# Fitting a helical minibinder to a DUF177 domain-containing protein

How does a small protein grip a surface where greasy side chains sit among charges? Covering nonpolar groups pays, but taking water away from a charge is costly unless a partner replaces it. This site on a DUF177 domain-containing protein from a Flavobacteriales bacterium poses both problems together. All structures and binding effects here are computed, not measured, and may be mistaken.

Target sequence: MVKFKDFEIQFSTLKLGSHKFSFDIEDSFFKLFDFSEIEKANIRATITLVKKTTLLQLNFSMNGYLTLACDRCTEDFQQEINQHFELIVKFSDILENIESDEILILSSKEHTLSLARYIYEFSHLSLPHKRTHQSIDECNPEMLEHINQMGLTKNINETIDPRWENLKQLKTK

Starting binder: GRSLRDFFEEAMERVPEEFRPPYRELLARVEAVSDPAEMLRLVEEAPDSVEMKASPVDQEIPRRFFKKAVRRYLLARAREARQ

Predicted structure:
């Protein structure tokens, strides 16, 4: 049974420089969280941790496949992902520290880094805004006939304005 | 057949209660509309529940669950009408 502790890195004993960690992210991983759009997963999360004198620089490489419900026909499809994310870990004991999606502040007394939450969030951030079978030909044809008869083809196939989606992903000001 | 409320409750079953109230209000609005395109538009244009102290990912997921519930409801209605 997968646990949060399975995704901890003990960084205090590492030498300065680059280190690699790999995790297999499967269905059971997402059960650690309250809810997820991801129903089935086969993801390799590879983290390159660069230990520097005053900070850690982590690069997450998320590679694999996810099973999602198609926004067009509602049936499951397999979505390939190949995405990269960066996290900077700084150390401070000052209460006025500012964190962001890209910066984590740890107490100087911390010796481990928990990655599960970041892997969860990066898995969801790897999803495209249009979550459909690659082509309409792959969708269930009976479901497509129902959609056409209801006049919903344009609405079902369209996504929210990409500018809005990009703004939400970029904005944490 | 199954009502829109039935699909909504099923989709929200996994969603923590603290995220649900705004979507219950949205459901009432969606239930009042008979046009399928307008139902989908209401869900697409609704804001995420941003007043929660949760990550941006956690704030987006409940609205997407609701959107899927509406789509599944509409497809179920279309299948029943063909019979």
């Amino acid at each position: 049974m997968v646990k949060f502790k399975d995704f901890e890195i003990q960084f205090s004993t590492l030498k300065l420089g680059s280190h690699k960690f790999s995790f297999d992210i499967e269905d059971s991983f997402f059960k650690l969280f309250d809810f997820s759009e991801i129903e089935k997963a086969n993801i390799r999360a590879t983290i390159t941790l660069v230990k520097k004198t005053t900070l850690l620089q982590l690069n997450f490489s998320m590679n694999g496949y996810l099973t999602l419900a198609c926004d067009r026909c509602t049936e499951d499809f397999q979505q390939e992902i190949n995405q990269h994310f960066e996290l900077i870990v700084k150390f401070s004991d000052i209460l006025e520290n500012i964190e962001s999606d890209e910066i984590l502040i740890l107490s100087s007394k911390e010796h481990t880094l928990s990655l599960a939450r970041y892997i969860y969030e990066f898995s969801h951030l790897s999803l495209p805004h249009k979550r459909t079978h690659q082509s309409i030909d792959e969708c269930n044809p009976e479901m497509l006939e129902h959609i056409n008869q209801m006049g919903l083809t344009k609405n079902i196939n369209e996504t929210i304005d990409p500018r809005w989606e990009n703004l939400k992903q970029l904005k944490t000001k | 057949g199954r009502s829109l409320r039935d699909f909504f409750e099923e989709a929200m079953e996994r969603v923590p209660e603290e995220f649900r109230p705004p979507y219950r209000e949205l459901l009432a609005r969606v239930e009042a509309v008979s046009d399928p395109a307008e139902m989908l538009r209401l869900v697409e244009e609704a804001p995420d529940s941003v007043e929660m102290k949760a990550s941006p990912v956690d704030q987006e997921i409940p609205r997407r669950f609701f959107k899927k519930a509406v789509r599944r409801y509409l497809l179920a209605r279309a299948r029943e009408a063909r019979q």

The 83-residue binder meets the target mainly through helix 4. Every substitution is in the binder, and each mutant is compared with the template, the best design so far.

## Helix 4 and its neighbors

What happens when V57F, K68V and R79L come together? Binder Val57 rests against target Tyr120, Glu121, His124 and Leu125, Lys68 against target Ala69, and Arg79 against target Met143 and His146.

Result: Computed binding goes down sharply, and no reliable binding arrangement emerges. Phenylalanine may crowd the valine's site, but the three effects cannot be separated.

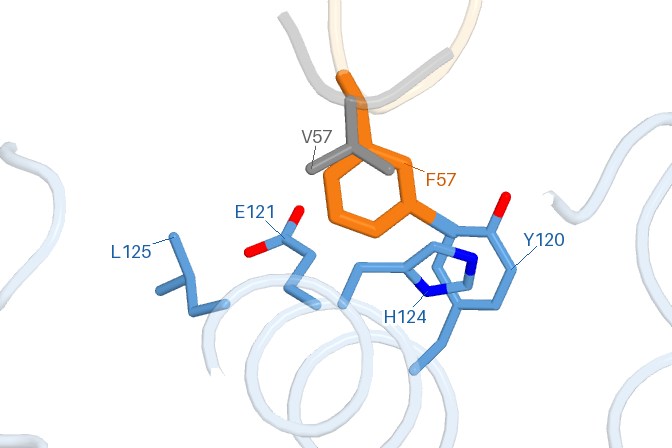
V57F beside target Tyr120, Glu121, His124 and Leu125, with the old side chain gray, the new one orange and target residues blue. Each close-up shows one of several predicted models, with close polar atoms joined by dashes; the description keeps to bonds found in a majority of the models.

What about E60Y, I61V and A78L? Binder Glu60 has no consistent partner, Ile61 touches target Phe35, Glu37 and His124, and Ala78 meets target His146 and Met150.

Result: The mutant greatly underperforms in silico. Its placement is uncertain, so contacts cannot tell us why.

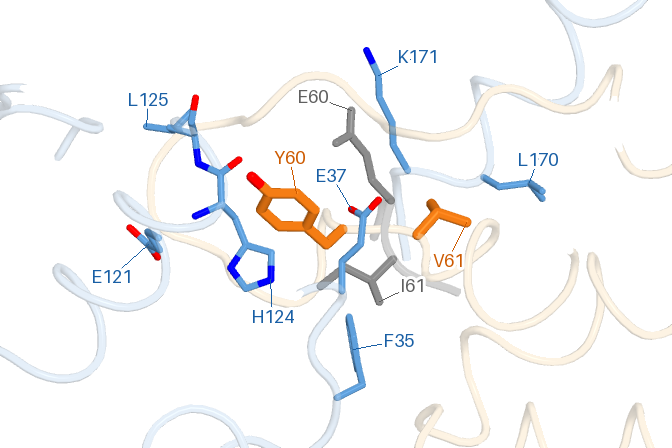
I61V and E60Y near target Phe35, Glu37, His124 and Leu170.

How do F19W, R64D and L75N fare? Binder Phe19, in helix 2, touches target Phe35; Arg64 forms salt bridges with target Glu37 and Asp71; Leu75 meets target Thr74, Met143 and Ile147.

Result: Predicted affinity is far lower, with no dependable complex. Aspartate facing acids and asparagine facing nonpolar groups are both plausible liabilities.

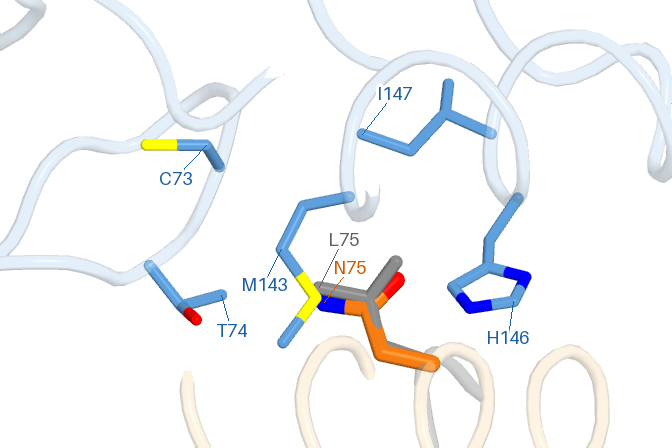
L75N overlaid on the template's pose, near target Thr74, Met143 and Ile147.

And P36A, I61V and R79E? Binder Pro36, in helix 3, lies against target Met150 and Leu152, while Ile61 and Arg79 have the partners described above.

Result: The calculation disfavors this mutant and cannot place it securely. No single substitution can be blamed.

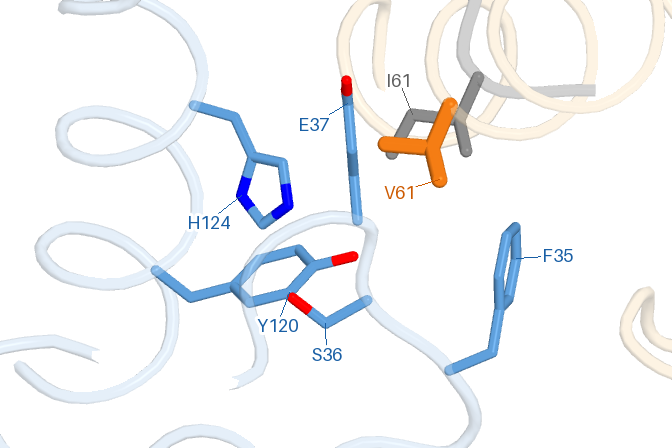
I61V among target Phe35, Glu37 and His124.

## Around target Phe35 and Trp164

What does one extra carbon do in V15I? Binder Val15, in a loop, only grazes target Phe35.

Result: V15I is predicted to boost binding and joins the template. Isoleucine now sits against the ring, probably closing a gap with its longer nonpolar reach.

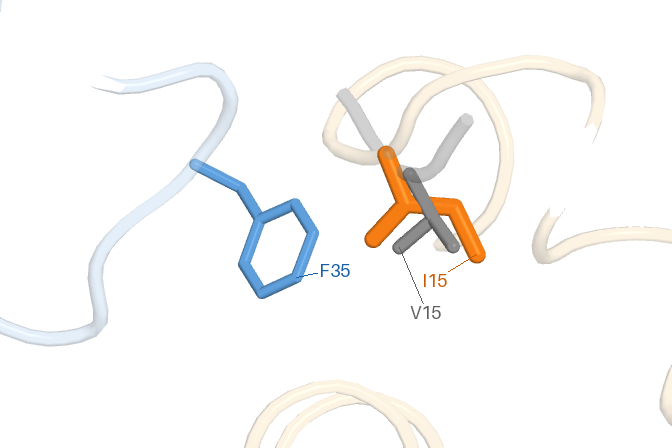
V15I beside target Phe35.

What does one fewer carbon do in E60D? In this template, binder Glu60 touches target Trp164 and lies near the like charge of target Asp161.

Result: Computed binding drops steeply, leaving no trustworthy placement. Since the charge is unchanged, glutamate's reach toward the tryptophan, or its greater preference for helices, may matter.

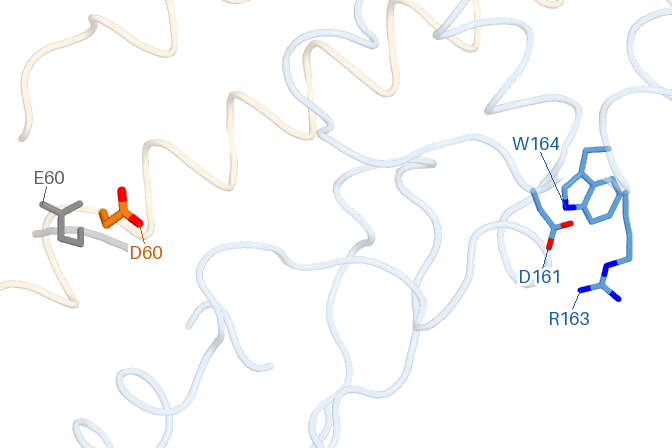
E60D near target Asp161, Arg163 and Trp164.

What follows from A46L, R63Q and L75V? Binder Ala46, in helix 3, brushes target Arg163, binder Arg63 lies near that same positive charge, and Leu75 contacts target Ile147.

Result: This mutant is strongly disfavored by the calculation. Without a reliable complex, the cause stays open.

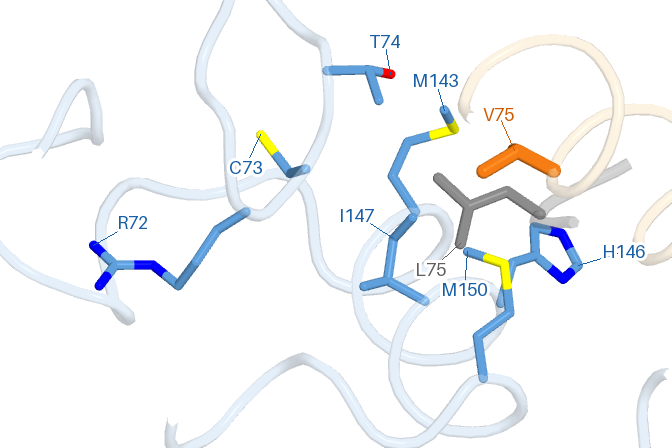
L75V near target Met143, Ile147 and Met150.

How does I61S compare? The binder's isoleucine lies against target Phe35 and His124.

Result: I61S is predicted to diminish binding greatly. No arrangement is convincing, but small, polar serine presumably cannot cover the two rings as isoleucine does.

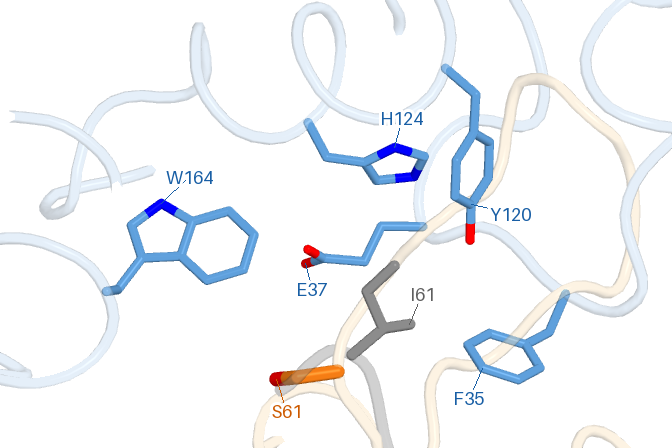
I61S overlaid on the template's pose, with target Phe35, Glu37 and His124.

What if I61T comes with R14K and R63K? Binder Ile61 touches those same rings, Arg14 in helix 1 pairs with target Glu39, and Arg63 neighbors target Arg163.

Result: Predicted affinity is much lower, and the geometry is unresolved. Both lysines preserve charge, so suspicion falls on threonine, given the serine mutant, though its effect is not isolated.

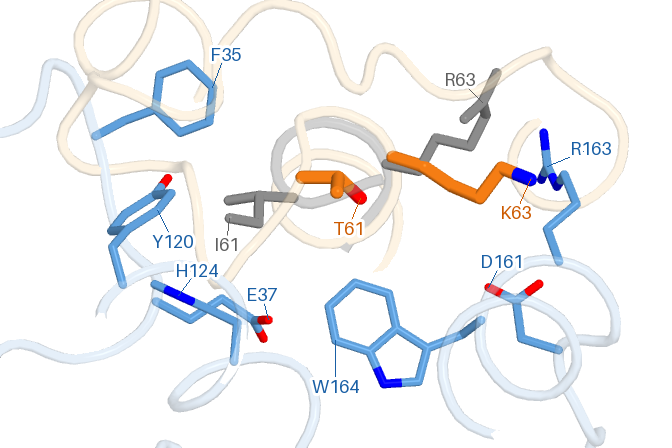
I61T and R63K overlaid on the template's pose, near target Phe35, His124 and Arg163.

## The loop around target Asp71

What does R71L do? Binder Arg71 lies against target Asp71 and forms a salt bridge with it.

Result: The mutant outperforms the template in silico and replaces it. Leucine touches target Thr74 and Ile156. Binder Lys68 now pairs with target Asp71 and hydrogen-bonds to the backbone of target Ala69, while binder Arg64 bonds to that of target His129. Leucine seems to add nonpolar contact while a neighbor takes over the acid.

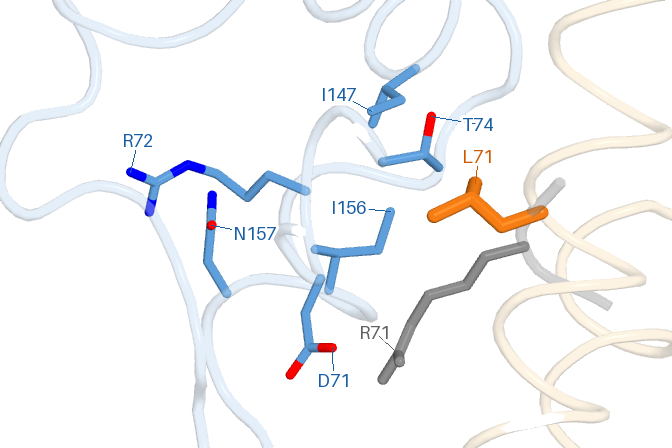
R71L near target Asp71, Thr74 and Ile156.

How does a similar exchange, K68L, fare? Binder Lys68 has salt bridges to target Glu37 and Asp71, plus that backbone bond.

Result: Computed binding goes down. Leucine keeps only a contact with target Ala69, and binder contacts with target Trp164 and Leu167 also disappear. This acidic spot apparently needs the positive charge.

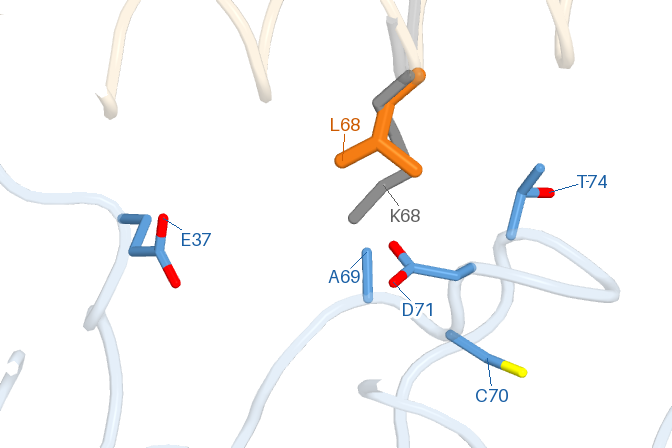
K68L beside target Glu37, Ala69 and Asp71.

What about R64H? Binder Arg64 pairs with target Asp71, bonds to the backbone of target His129, and touches target Glu37 and the like-charged Arg131.

Result: Predicted affinity is lower. Histidine hydrogen-bonds to target Arg131 but gives up the salt bridge and backbone bond, and some packing elsewhere is lost. Arginine's length and charge likely outweigh the nearby repulsion.

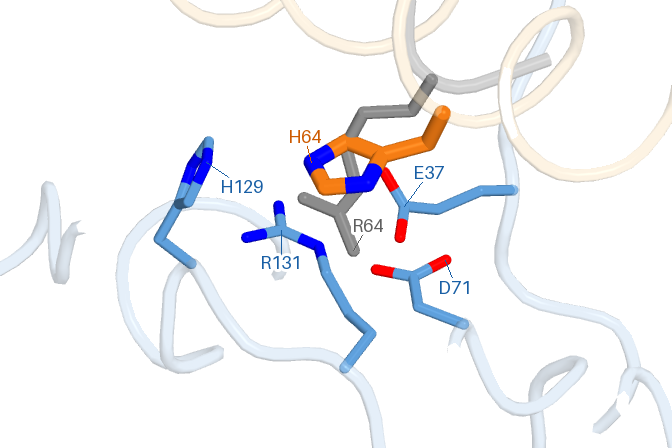
R64H among target Glu37, Asp71, His129 and Arg131.

## The target's Phe35 and Met143 patches

What comes of P62A, F65L and R82S? Binder Pro62 touches target Phe35; Phe65 spans target Phe35, Ser36 and Glu37; Arg82 pairs with target Glu145 and touches His146.

Result: Computed binding goes up, and all three enter the template. Each new side chain touches less: Ala62 skims target Phe35, Leu65 keeps target Glu37, and Ser82 skims target His146. However, binder Arg14 gains a backbone hydrogen bond with target Ser36, and Ile61 reaches target Glu37. Removing proline may relax helix 4, but no substitution earns individual credit.

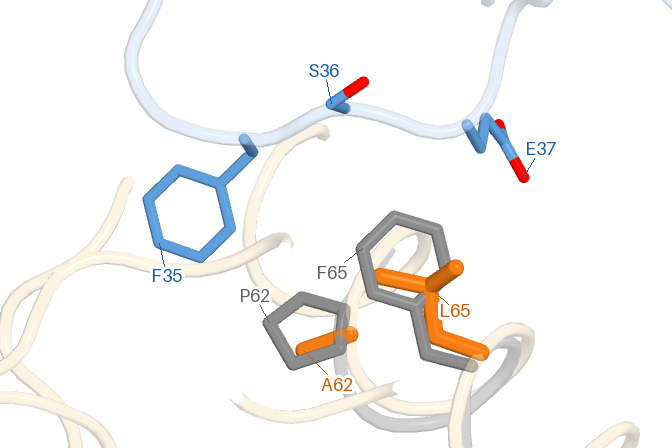
F65L and P62A beside target Phe35, Ser36 and Glu37.

Does R79K matter? Binder Arg79 rests against target Met143.

Result: Predicted affinity is about the same, so the template keeps arginine. Lysine only brushes target His146, and binder Arg63 loses a salt bridge to target Asp161, suggesting that neither lost contact is decisive.

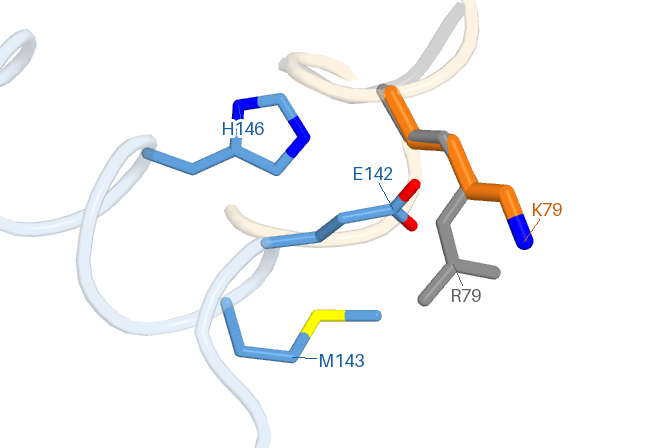
R79K near target Glu142, Met143 and His146.

Where do P16H, V57Q and I61Y lead? Binder Pro16, in a loop, touches target Asp34 and Phe35; Val57 meets target Glu121, His124 and Leu125; Ile61 meets target Phe35, Glu37 and His124.

Result: The mutant underperforms by a wide margin in silico. His16 retains target Phe35, but Gln57 has no lasting partner, Tyr61 keeps only target Glu37, and binder Ile15 leaves target Phe35. Together the substitutions appear to disrupt a closely fitted nonpolar cluster.

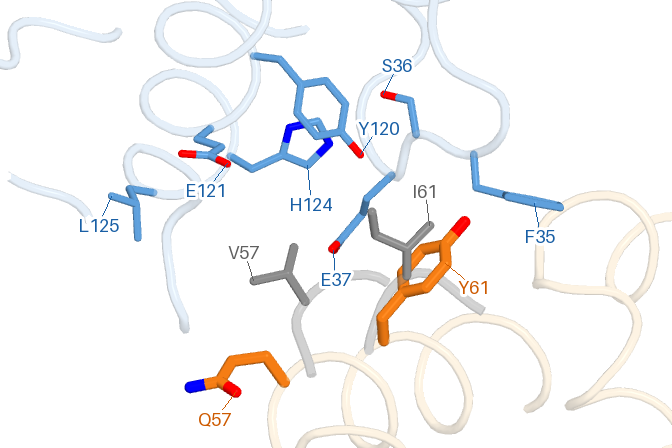
I61Y and V57Q with target Phe35, Glu37, His124 and Leu125.

What does L75R bring? Binder Leu75 lies against target Met143 and Ile147.

Result: Computed binding falls sharply. Arginine keeps both contacts, touches target Cys73, and hydrogen-bonds to target Thr74 and the backbone of target Arg72, while binder Ile61 loses target Phe35. The added bonds probably cannot repay the cost of putting a charge in nonpolar surroundings.

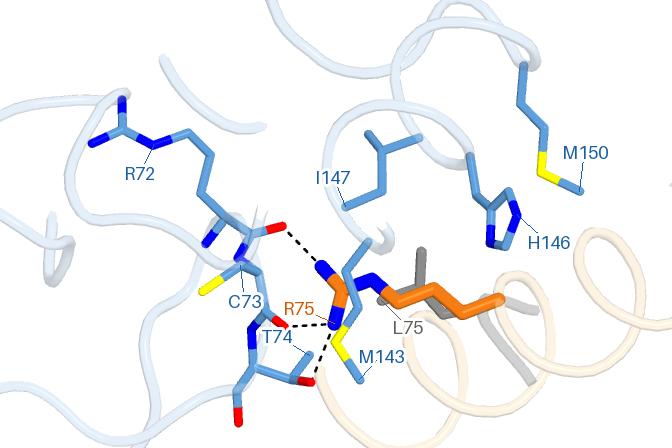
L75R among target Arg72, Thr74, Met143 and Ile147.

How does F19M compare? Binder Phe19 sits against target Phe35.

Result: F19M is predicted to diminish binding. Methionine still touches the ring, but binder Arg14 loses its contacts with target Ser36, and Arg63 its bridge to target Asp161. A rigid aromatic side chain may position this region better than a flexible one.

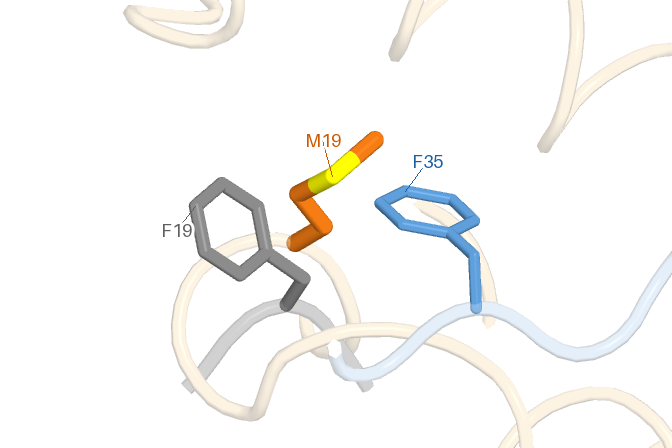
F19M beside target Phe35.

## The whole interface

The best design overall carries V15I, P62A, F65L, R71L and R82S, and its predicted affinity is far higher than the starting binder's.

Final sequence: GRSLRDFFEEAMERIPEEFRPPYRELLARVEAVSDPAEMLRLVEEAPDSVEMKASPVDQEIARRLFKKAVLRYLLARAREASQ

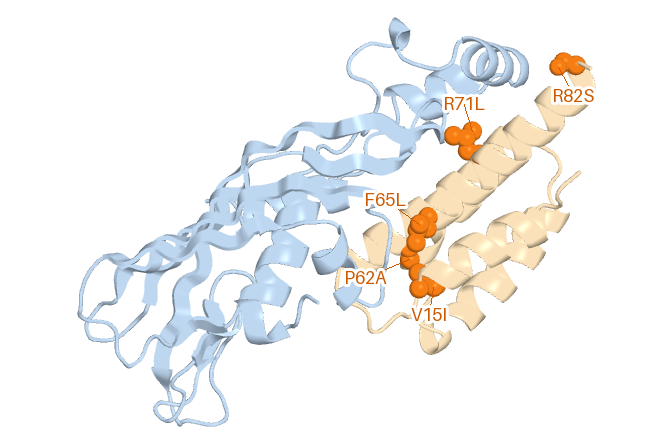
The final complex, with the target pale blue, the binder pale orange and side chains that differ from the start as orange spheres.

What does this target want? Around its Phe35 and His124, the predictions favor closely fitted nonpolar binder residues: Ile15, aromatic Phe19 and especially Ile61, with less direct evidence for Pro16 and Val57. Binder Asp58, never varied, supplies polar links to target Arg117 and Tyr120.

Facing target Asp71, the predictions favor long, positive side chains at binder positions 64 and 68. Farther along, they favor leucine at 71, against target Thr74 and Ile156, and at 75, against target Met143 and Ile147. Binder Ala62, Leu65 and Ser82 are favored as a set, and position 79 accepts arginine or lysine.

The calculations argue against shortening binder Glu60, putting a small polar residue at 61, removing the charge at 64 or 68, or introducing arginine at 75, even when it brings new hydrogen bonds.